# Fitting an antibody Fv to a helical patch on 3-hydroxyacyl-CoA dehydrogenase

A phenylalanine on a helix was the landmark of this site, with small and aliphatic side chains along the preceding turns and a lysine on a nearby strand. The target was a 3-hydroxyacyl-CoA dehydrogenase from Bacillota, possibly just one domain of it, and the binder was an antibody Fv.

Target sequence: MLRYDYPYNGKRYLANLNTGEIHDLLNEKPQCQINEIINFKMADTYTEALVTLGFHTSYLKPNGCHYCLPSEDKG

Starting heavy and light chains: VH: EVQLVQSGAEVKKPGESLKISCKGSGYSFTDTYTGWVRQMPGKGLEWMGIIDHEESLIRYSPSFQGQVTISADKSISTAYLQWSSLKASDTAMYYCARGSASYYLGGFWGQGTLVTVSS VL: DIQMTQSPSSLSASVGDRVTITCRASQSIGAALNWYQQKPGKAPKLLIYAASNLDSGVPSRFSGSGSGTDFTLTISSLQPEDFATYYCQQLLSPPYTFGQGTKVEVK

Predicted structure:
Amino acid sequence: MLRYDYPYNGKRYLANLNTGEIHDLLNEKPQCQINEIINFKMADTYTEALVTLGFHTSYLKPNGCHYCLPSEDKG
Amino acid sequence: EVQLVQSGAEVKKPGESLKISCKGSGYSFTDTYTGWVRQMPGKGLEWMGIIDHEESLIRYSPSFQGQVTISADKSISTAYLQWSSLKASDTAMYYCARGSASYYLGGFWGQGTLVTVSS
Amino acid sequence: DIQMTQSPSSLSASVGDRVTITCRASQSIGAALNWYQQKPGKAPKLLIYAASNLDSGVPSRFSGSGSGTDFTLTISSLQPEDFATYYCQQLLSPPYTFGQGTKVEVK
């Protein structure tokens, strides 16, 4: 179930601006530690999350979370 | 209705300064990005840079870094592109475009500002 | 910087033709790619965002496909109003480079 409260606002993807990791909150796991992430942007699509990450942290390589977005996990 | 209205055409001489504007309406200016695109006569589109109005963060293309200044005045929903000393090679059409979450540049475009720099 | 290479640079076509334009990125950009149409004297117009999504009001004869490095814009049945120049643009990271453009001309 998505997180509808501020600052998640019911959006599916979370882009971590500190690590470059992207989370799919429809598949959120305890190991994602979403509550510990303090510097992030929310997105409705994976591509939006990529674009947002690239603008704000052009030096971080995008990477899908091992637990909630393994299809985009690059190691 | 989303609109981006650019300042009018300019005829300038080399060495003169210039500041052109792009005024947005019909959207939340502070929640968006404004990008600038150059098109030289008969040529393709060149991305110049972008400003994030929320965080006041500016990114320049390496080709334009130090050649132009991007800025904004949030109180009047206006973005600017500025030269301190124009060259003849600055002759081009300049477009502003609204960035958005899905598109980051190009969902909506200004009408263009033609800048002509000649002796 | 991410380089965007369009092919062909120009093509001649007739009304009713299927037109295919390709765009190749120098590194993977996922689906972070837009397609634009530009007619002489006019600002560019967004056609396709995020590689495959039609912008509002764009006719269904336009379609986009691809992910990673290779992308295609297709016009299934060319109409008189489709003679224009088409540009791709990568949006993965600044600088948000454009392809060099593809001019679609009347045969």

Every structure and every change in binding described here was computed, and none was measured at the bench. Numbering is sequential along each chain. Antibody residues are labelled heavy or light, and all others belong to the target.

In the starting model, that phenylalanine, Phe55, was surrounded by heavy Tyr33, Ile50, Asp52, Leu57 and Arg59 and by light Pro94. Heavy Arg59 also hydrogen-bonded to its backbone, and heavy Glu55 formed a salt bridge with Lys41. Along the helix, heavy Tyr104 lay against Val51 and Thr52, and light Leu92 against Leu50. Each trial was built on the best design so far, the baseline.

## Trial 1

Binding was assessed for a variant with isoleucine in place of heavy Leu57 and asparagine in place of light Ala50, and it was predicted to be far weaker than the baseline's. The leucine had rested on Phe55, and the alanine had grazed Thr47. The variant could not be placed reliably on the target. Branching nearer the backbone or a larger polar group beside Thr47 may have spoiled the fit, but the two could not be separated.

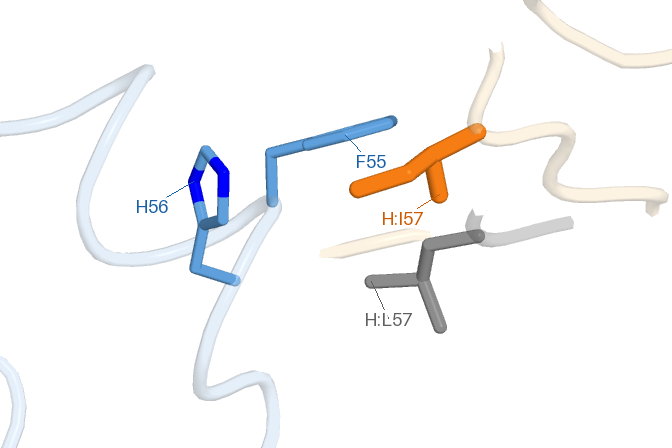
Isoleucine in place of heavy Leu57 near Phe55 and His56, with the old side chain gray, the new one orange and target residues blue. Throughout, dashed lines are the polar contacts of just the one model drawn; some don't hold up in repeat predictions, and the text doesn't count them.

## Trial 2

Glycine in place of light Pro94 appeared strongly unfavorable to predicted binding. The proline had packed on Phe55, and without it no dependable pose emerged. Proline offers a nonpolar ring and restrains the backbone, so glycine probably cost CDR-L3 both contact surface and shape.

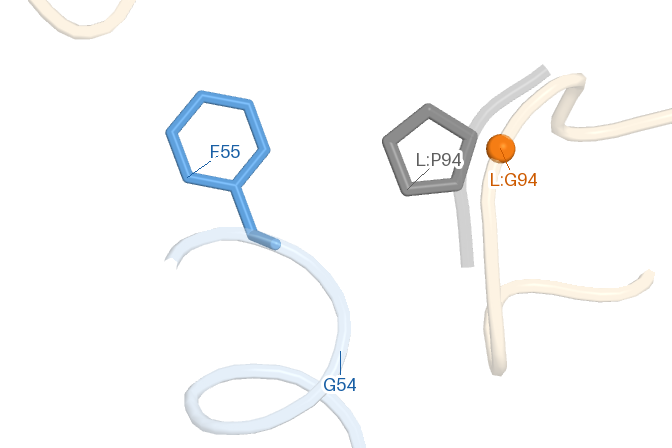
Glycine in place of light Pro94, with Gly54 and Phe55.

## Trial 3

With phenylalanine in place of heavy Tyr33 and methionine in place of heavy Leu57, predicted binding stayed about level, and the baseline was retained. Methionine took over the leucine's contact with Phe55, as a flexible hydrophobic chain might. The new phenylalanine lost the tyrosine's steady contact with that ring, while light Ser93 settled against Gly54.

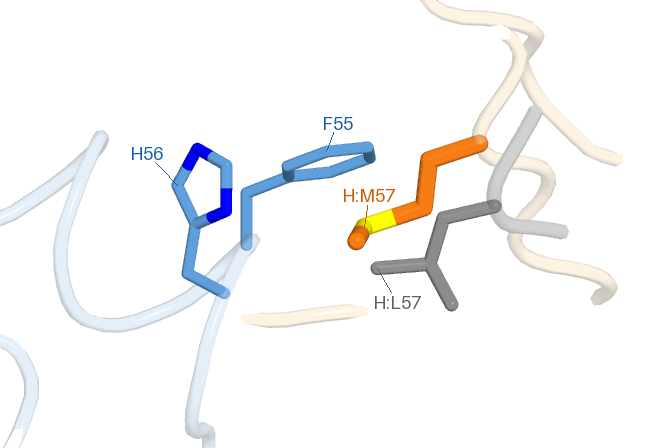
Methionine in place of heavy Leu57, with Phe55 and His56.

## Trial 4

A variant with phenylalanine in place of heavy Tyr33 and arginine in place of light Ser93 was predicted to bind more strongly, and it became the baseline. This time heavy Phe33 stayed against Phe55. Where the serine had only brushed Gly54, the arginine lay across it and reached Ser58 in the following loop. Glycine leaves an open surface that a long side chain can cover, which may explain the gain, although neither mutation was tested alone.

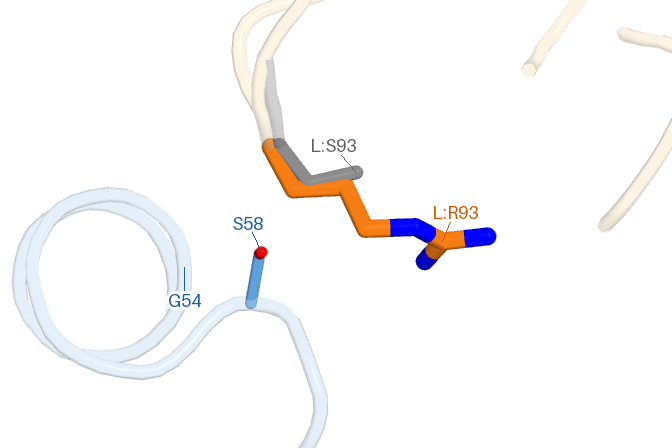
Arginine in place of light Ser93, with Gly54 and Ser58.

## Trial 5

Asparagine in place of heavy Arg59 proved unfavorable to modelled binding. The arginine had both packed on Phe55 and hydrogen-bonded to its backbone, whereas asparagine made only glancing contact. It can donate a hydrogen bond too, but it was presumably too short to do so here.

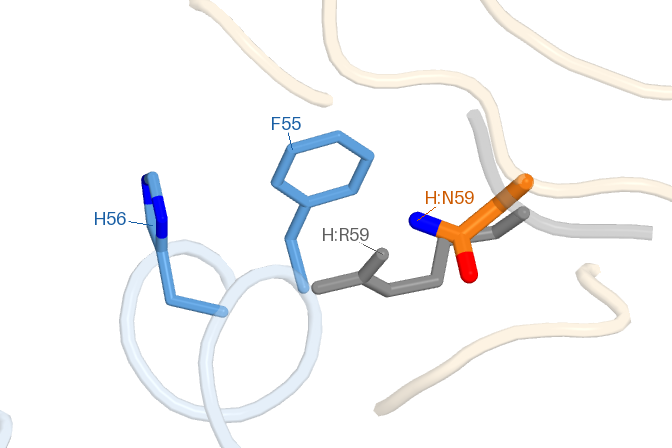
Asparagine in place of heavy Arg59, with Phe55 and His56.

## Trial 6

For leucine in place of heavy Phe33, computed binding was essentially unchanged, and phenylalanine stayed. Both side chains packed on Phe55, suggesting that hydrophobic bulk was sufficient here without ring-to-ring contact.

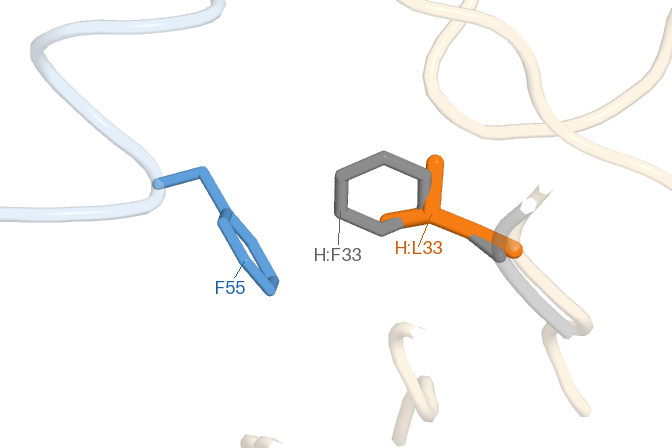
Leucine in place of heavy Phe33, with Phe55.

## Trial 7

The variant with glutamine in place of heavy Glu55 and glycine in place of heavy Tyr103 was predicted to bind less strongly than the baseline. The glutamate had paired with Lys41 and, in this baseline, hydrogen-bonded to His56. Neutral glutamine scarcely met either residue. Glycine, meanwhile, gave up the tyrosine's packing on Thr52, so either loss could have been responsible.

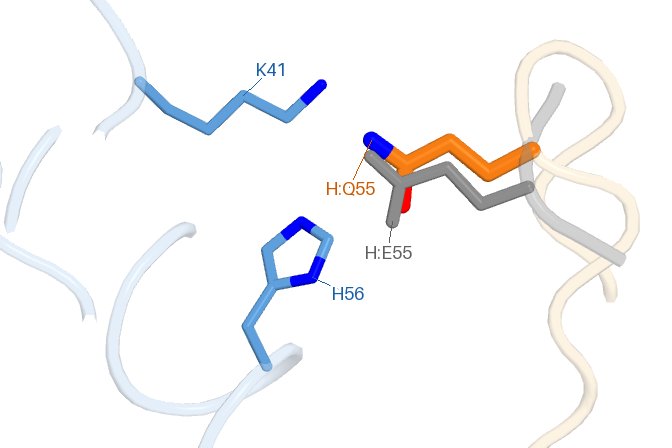
Glutamine in place of heavy Glu55, with Lys41 and His56.

## Trial 8

Glycine in place of light Leu91 seemed inconsequential for predicted binding and was not carried forward. Both residues made only marginal contact with Val51, so the leucine side chain apparently contributed little to the interface.

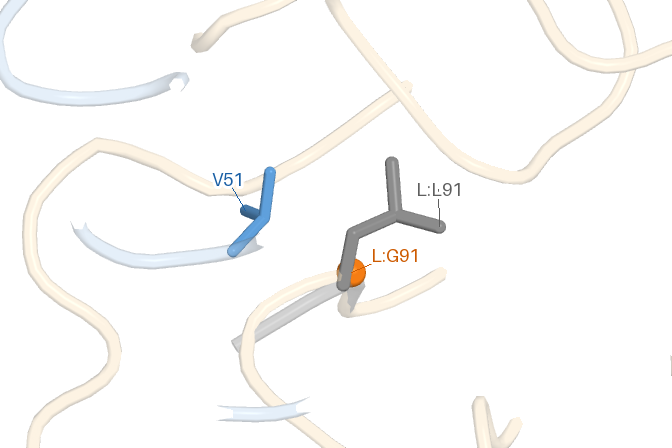
Glycine in place of light Leu91, with Val51.

## Trial 9

With serine in place of heavy Tyr104 and serine in place of light Ala31, predicted binding deteriorated sharply. In this baseline, both original residues merely skimmed Thr47. Light Ser31 still did, while heavy Ser104 had no consistent target contact. Such small contact changes did not explain so large a drop, and neither mutation could be singled out.

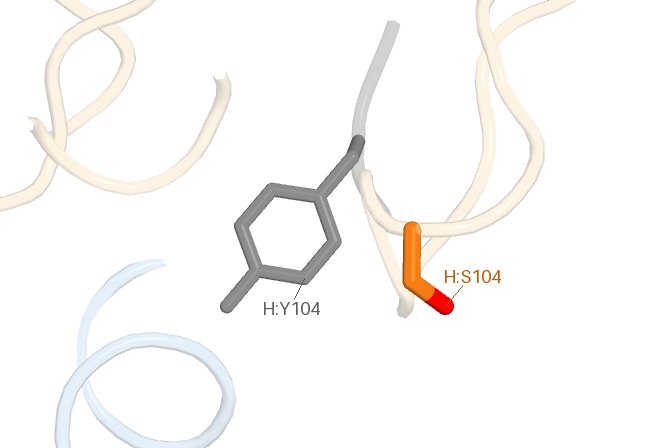
Serine in place of heavy Tyr104, with the old binder laid onto the new pose and no target residue near enough to draw.

## Trial 10

A variant with isoleucine in place of light Ala31 was predicted to bind far less strongly than the baseline. Yet isoleucine packed on Thr47, which alanine had hardly reached, and light Pro94 regained its contact with Phe55. The contacts did not account for the loss. The larger residue may have disturbed CDR-L1 or the seating of the helix; in any case, added contact did not guarantee a better prediction.

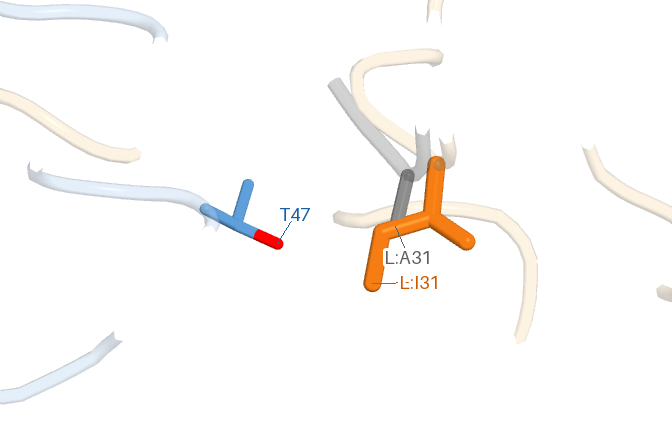
Isoleucine in place of light Ala31, with Thr47.

## Trial 11

Threonine in place of heavy Arg59, together with asparagine in place of light Arg93, was highly unfavorable to computed binding. The heavy arginine had held the ring and backbone of Phe55, and the light one had covered Gly54 and Ser58. With both shortened, the model found no trustworthy arrangement. Trial 5 suggested that the heavy mutation contributed, but its share was unknown.

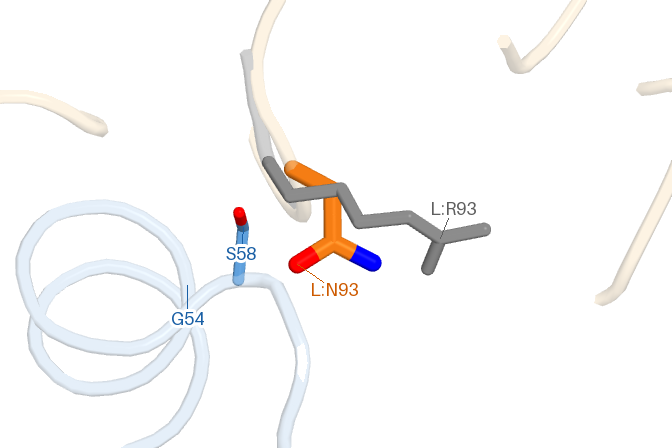
Asparagine in place of light Arg93, with Gly54 and Ser58, the variant being laid onto the earlier design's pose.

## Trial 12

For arginine in place of heavy Glu55, predicted binding declined. The salt bridge gave way to a positive charge close to Lys41, and the hydrogen bond to His56 became simple packing. Heavy Glu54 picked up the lysine and light Pro94 met Phe55, but these evidently did not compensate. Along with trial 7, this pointed to a preference for negative charge at heavy position 55.

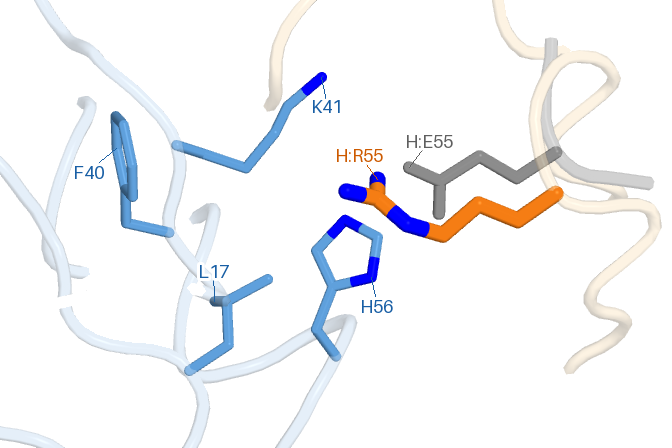
Arginine in place of heavy Glu55, with Leu17, Phe40, Lys41 and His56.

## Trial 13

The variant with leucine in place of heavy Tyr104 was predicted to bind more strongly and became the baseline. The tyrosine had only skimmed Thr47, whereas leucine packed on Val51. Heavy Ala101 also came against Glu48, and light Ala50 against Thr47. A compact aliphatic side chain probably let the helix sit closer than tyrosine had, while supplying nonpolar surface that the serine of trial 9 lacked.

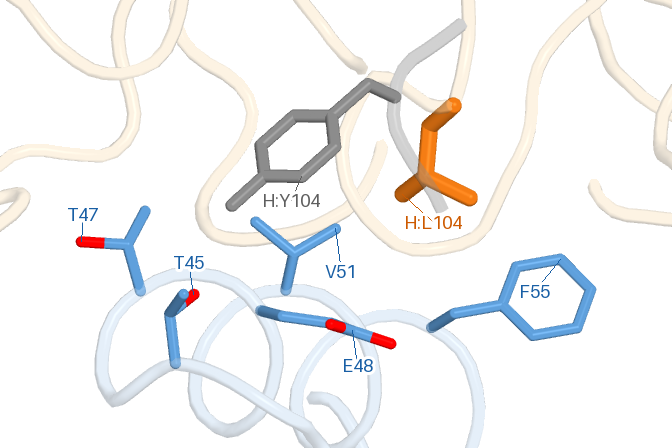
Leucine in place of heavy Tyr104, with Thr45, Thr47, Glu48, Val51 and Phe55.

## Trial 14

Valine in place of heavy Ala101 and valine in place of light Leu92 were together favorable to predicted binding, and both were carried forward. Heavy Val101 kept the contact with Glu48, perhaps covering more of its aliphatic stem. Light Val92 traded the leucine's packing on Leu50 for slight contacts with Leu50, Val51 and Gly54, and light Ala50 stopped packing on Thr47. The contacts offered no clear reason for the gain, which could be credited only to the pair.

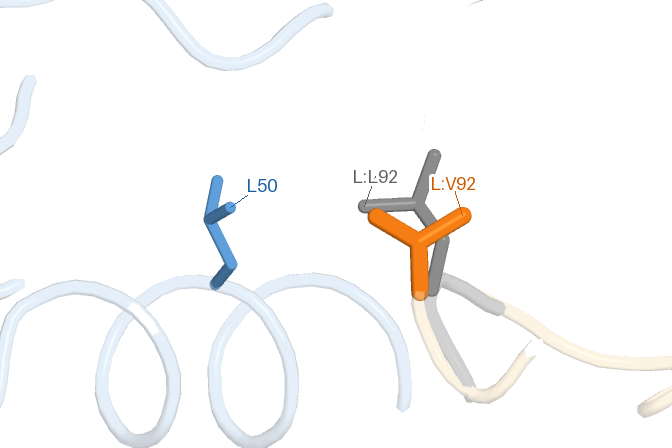
Valine in place of light Leu92, with Leu50.

## Trial 15

With tyrosine in place of heavy Phe33 and lysine in place of light Arg93, modelled binding held about steady, and the baseline stood. Tyrosine packed on Phe55 as phenylalanine had, and lysine covered Gly54 and Ser58 like arginine. This suggested that a long, basic side chain sufficed at light position 93 and that the hydroxyl at heavy position 33 mattered little.

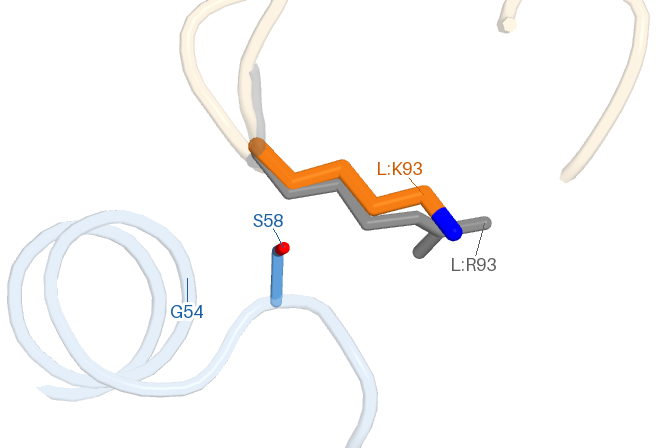
Lysine in place of light Arg93, with Gly54 and Ser58.

## Trial 16

A variant with isoleucine in place of light Val92 was predicted to bind about as strongly as the baseline, so valine remained. The extra carbon restored the packing on Leu50 that valine had largely relinquished. Firm contact there apparently added little.

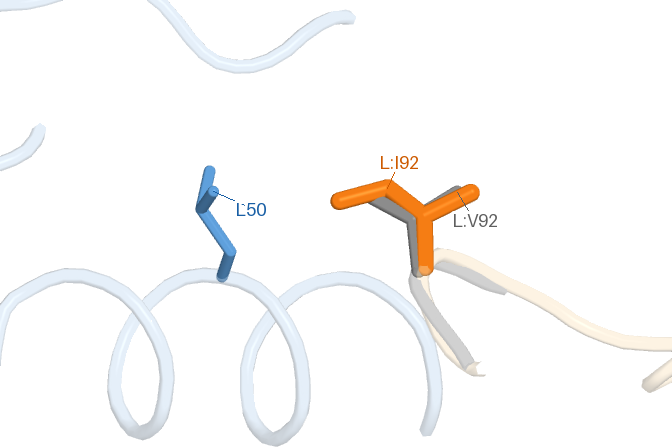
Isoleucine in place of light Val92, with Leu50.

## Trial 17

Glycine in place of heavy Asp52 made little difference to predicted binding and was not adopted. The aspartate had lain against Phe55, which glycine only grazed. Heavy Glu54 gained a salt bridge to Lys41, while light Arg93 lost its contact with Ser58. Either the aspartate's packing was worth little or these shifts balanced out.

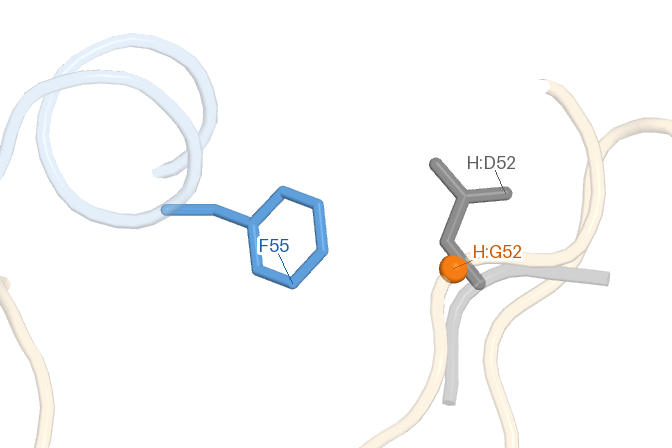
Glycine in place of heavy Asp52, with Phe55.

## The final design

The best design was the one from trial 14, carrying heavy Phe33, Val101 and Leu104 with light Val92 and Arg93. It was predicted to bind far better than the starting Fv, and its interface was modelled with confidence.

Final heavy and light chains: VH: EVQLVQSGAEVKKPGESLKISCKGSGYSFTDTFTGWVRQMPGKGLEWMGIIDHEESLIRYSPSFQGQVTISADKSISTAYLQWSSLKASDTAMYYCARGSVSYLLGGFWGQGTLVTVSS VL: DIQMTQSPSSLSASVGDRVTITCRASQSIGAALNWYQQKPGKAPKLLIYAASNLDSGVPSRFSGSGSGTDFTLTISSLQPEDFATYYCQQLVRPPYTFGQGTKVEVK

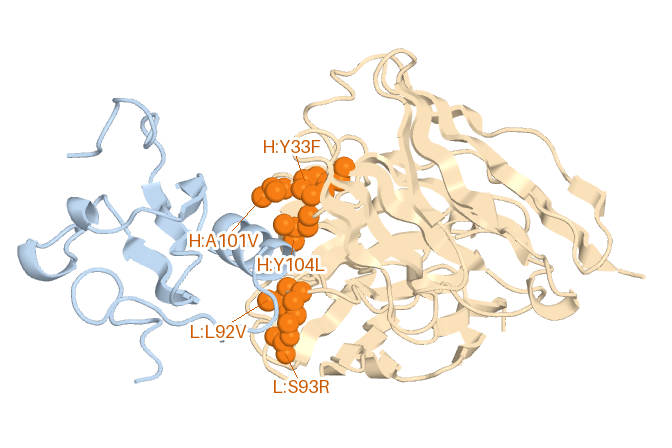
The whole final complex, with the target pale blue, the binder pale orange and side chains that differ from the start as orange spheres.

## What this target wants from a binder

The predictions favored enclosing Phe55, here with heavy Phe33, Ile50, Asp52, Leu57 and Arg59. Heavy position 33 accepted aromatic or aliphatic bulk, and Asp52 was dispensable. Heavy position 59 did best with arginine, long enough to pack on the ring and hydrogen-bond to the backbone. Beside this cluster, the models favored an acid at heavy position 55 facing Lys41 and His56, and arginine or lysine at light position 93 over Gly54 and Ser58.

Along the helix, they favored moderate aliphatic side chains from CDR-H3: heavy Leu104 against Thr47 and Val51, heavy Leu105 against Val51, and heavy Val101 against Glu48, which also took a hydrogen bond from heavy Ser102. Light positions 91 and 92 tolerated the changes tried.

The predictions argued against shortening heavy Arg59, putting positive charge at heavy position 55, enlarging light Ala31, or placing glycine at light position 94, where proline seemed to matter even though its contact with Phe55 came and went.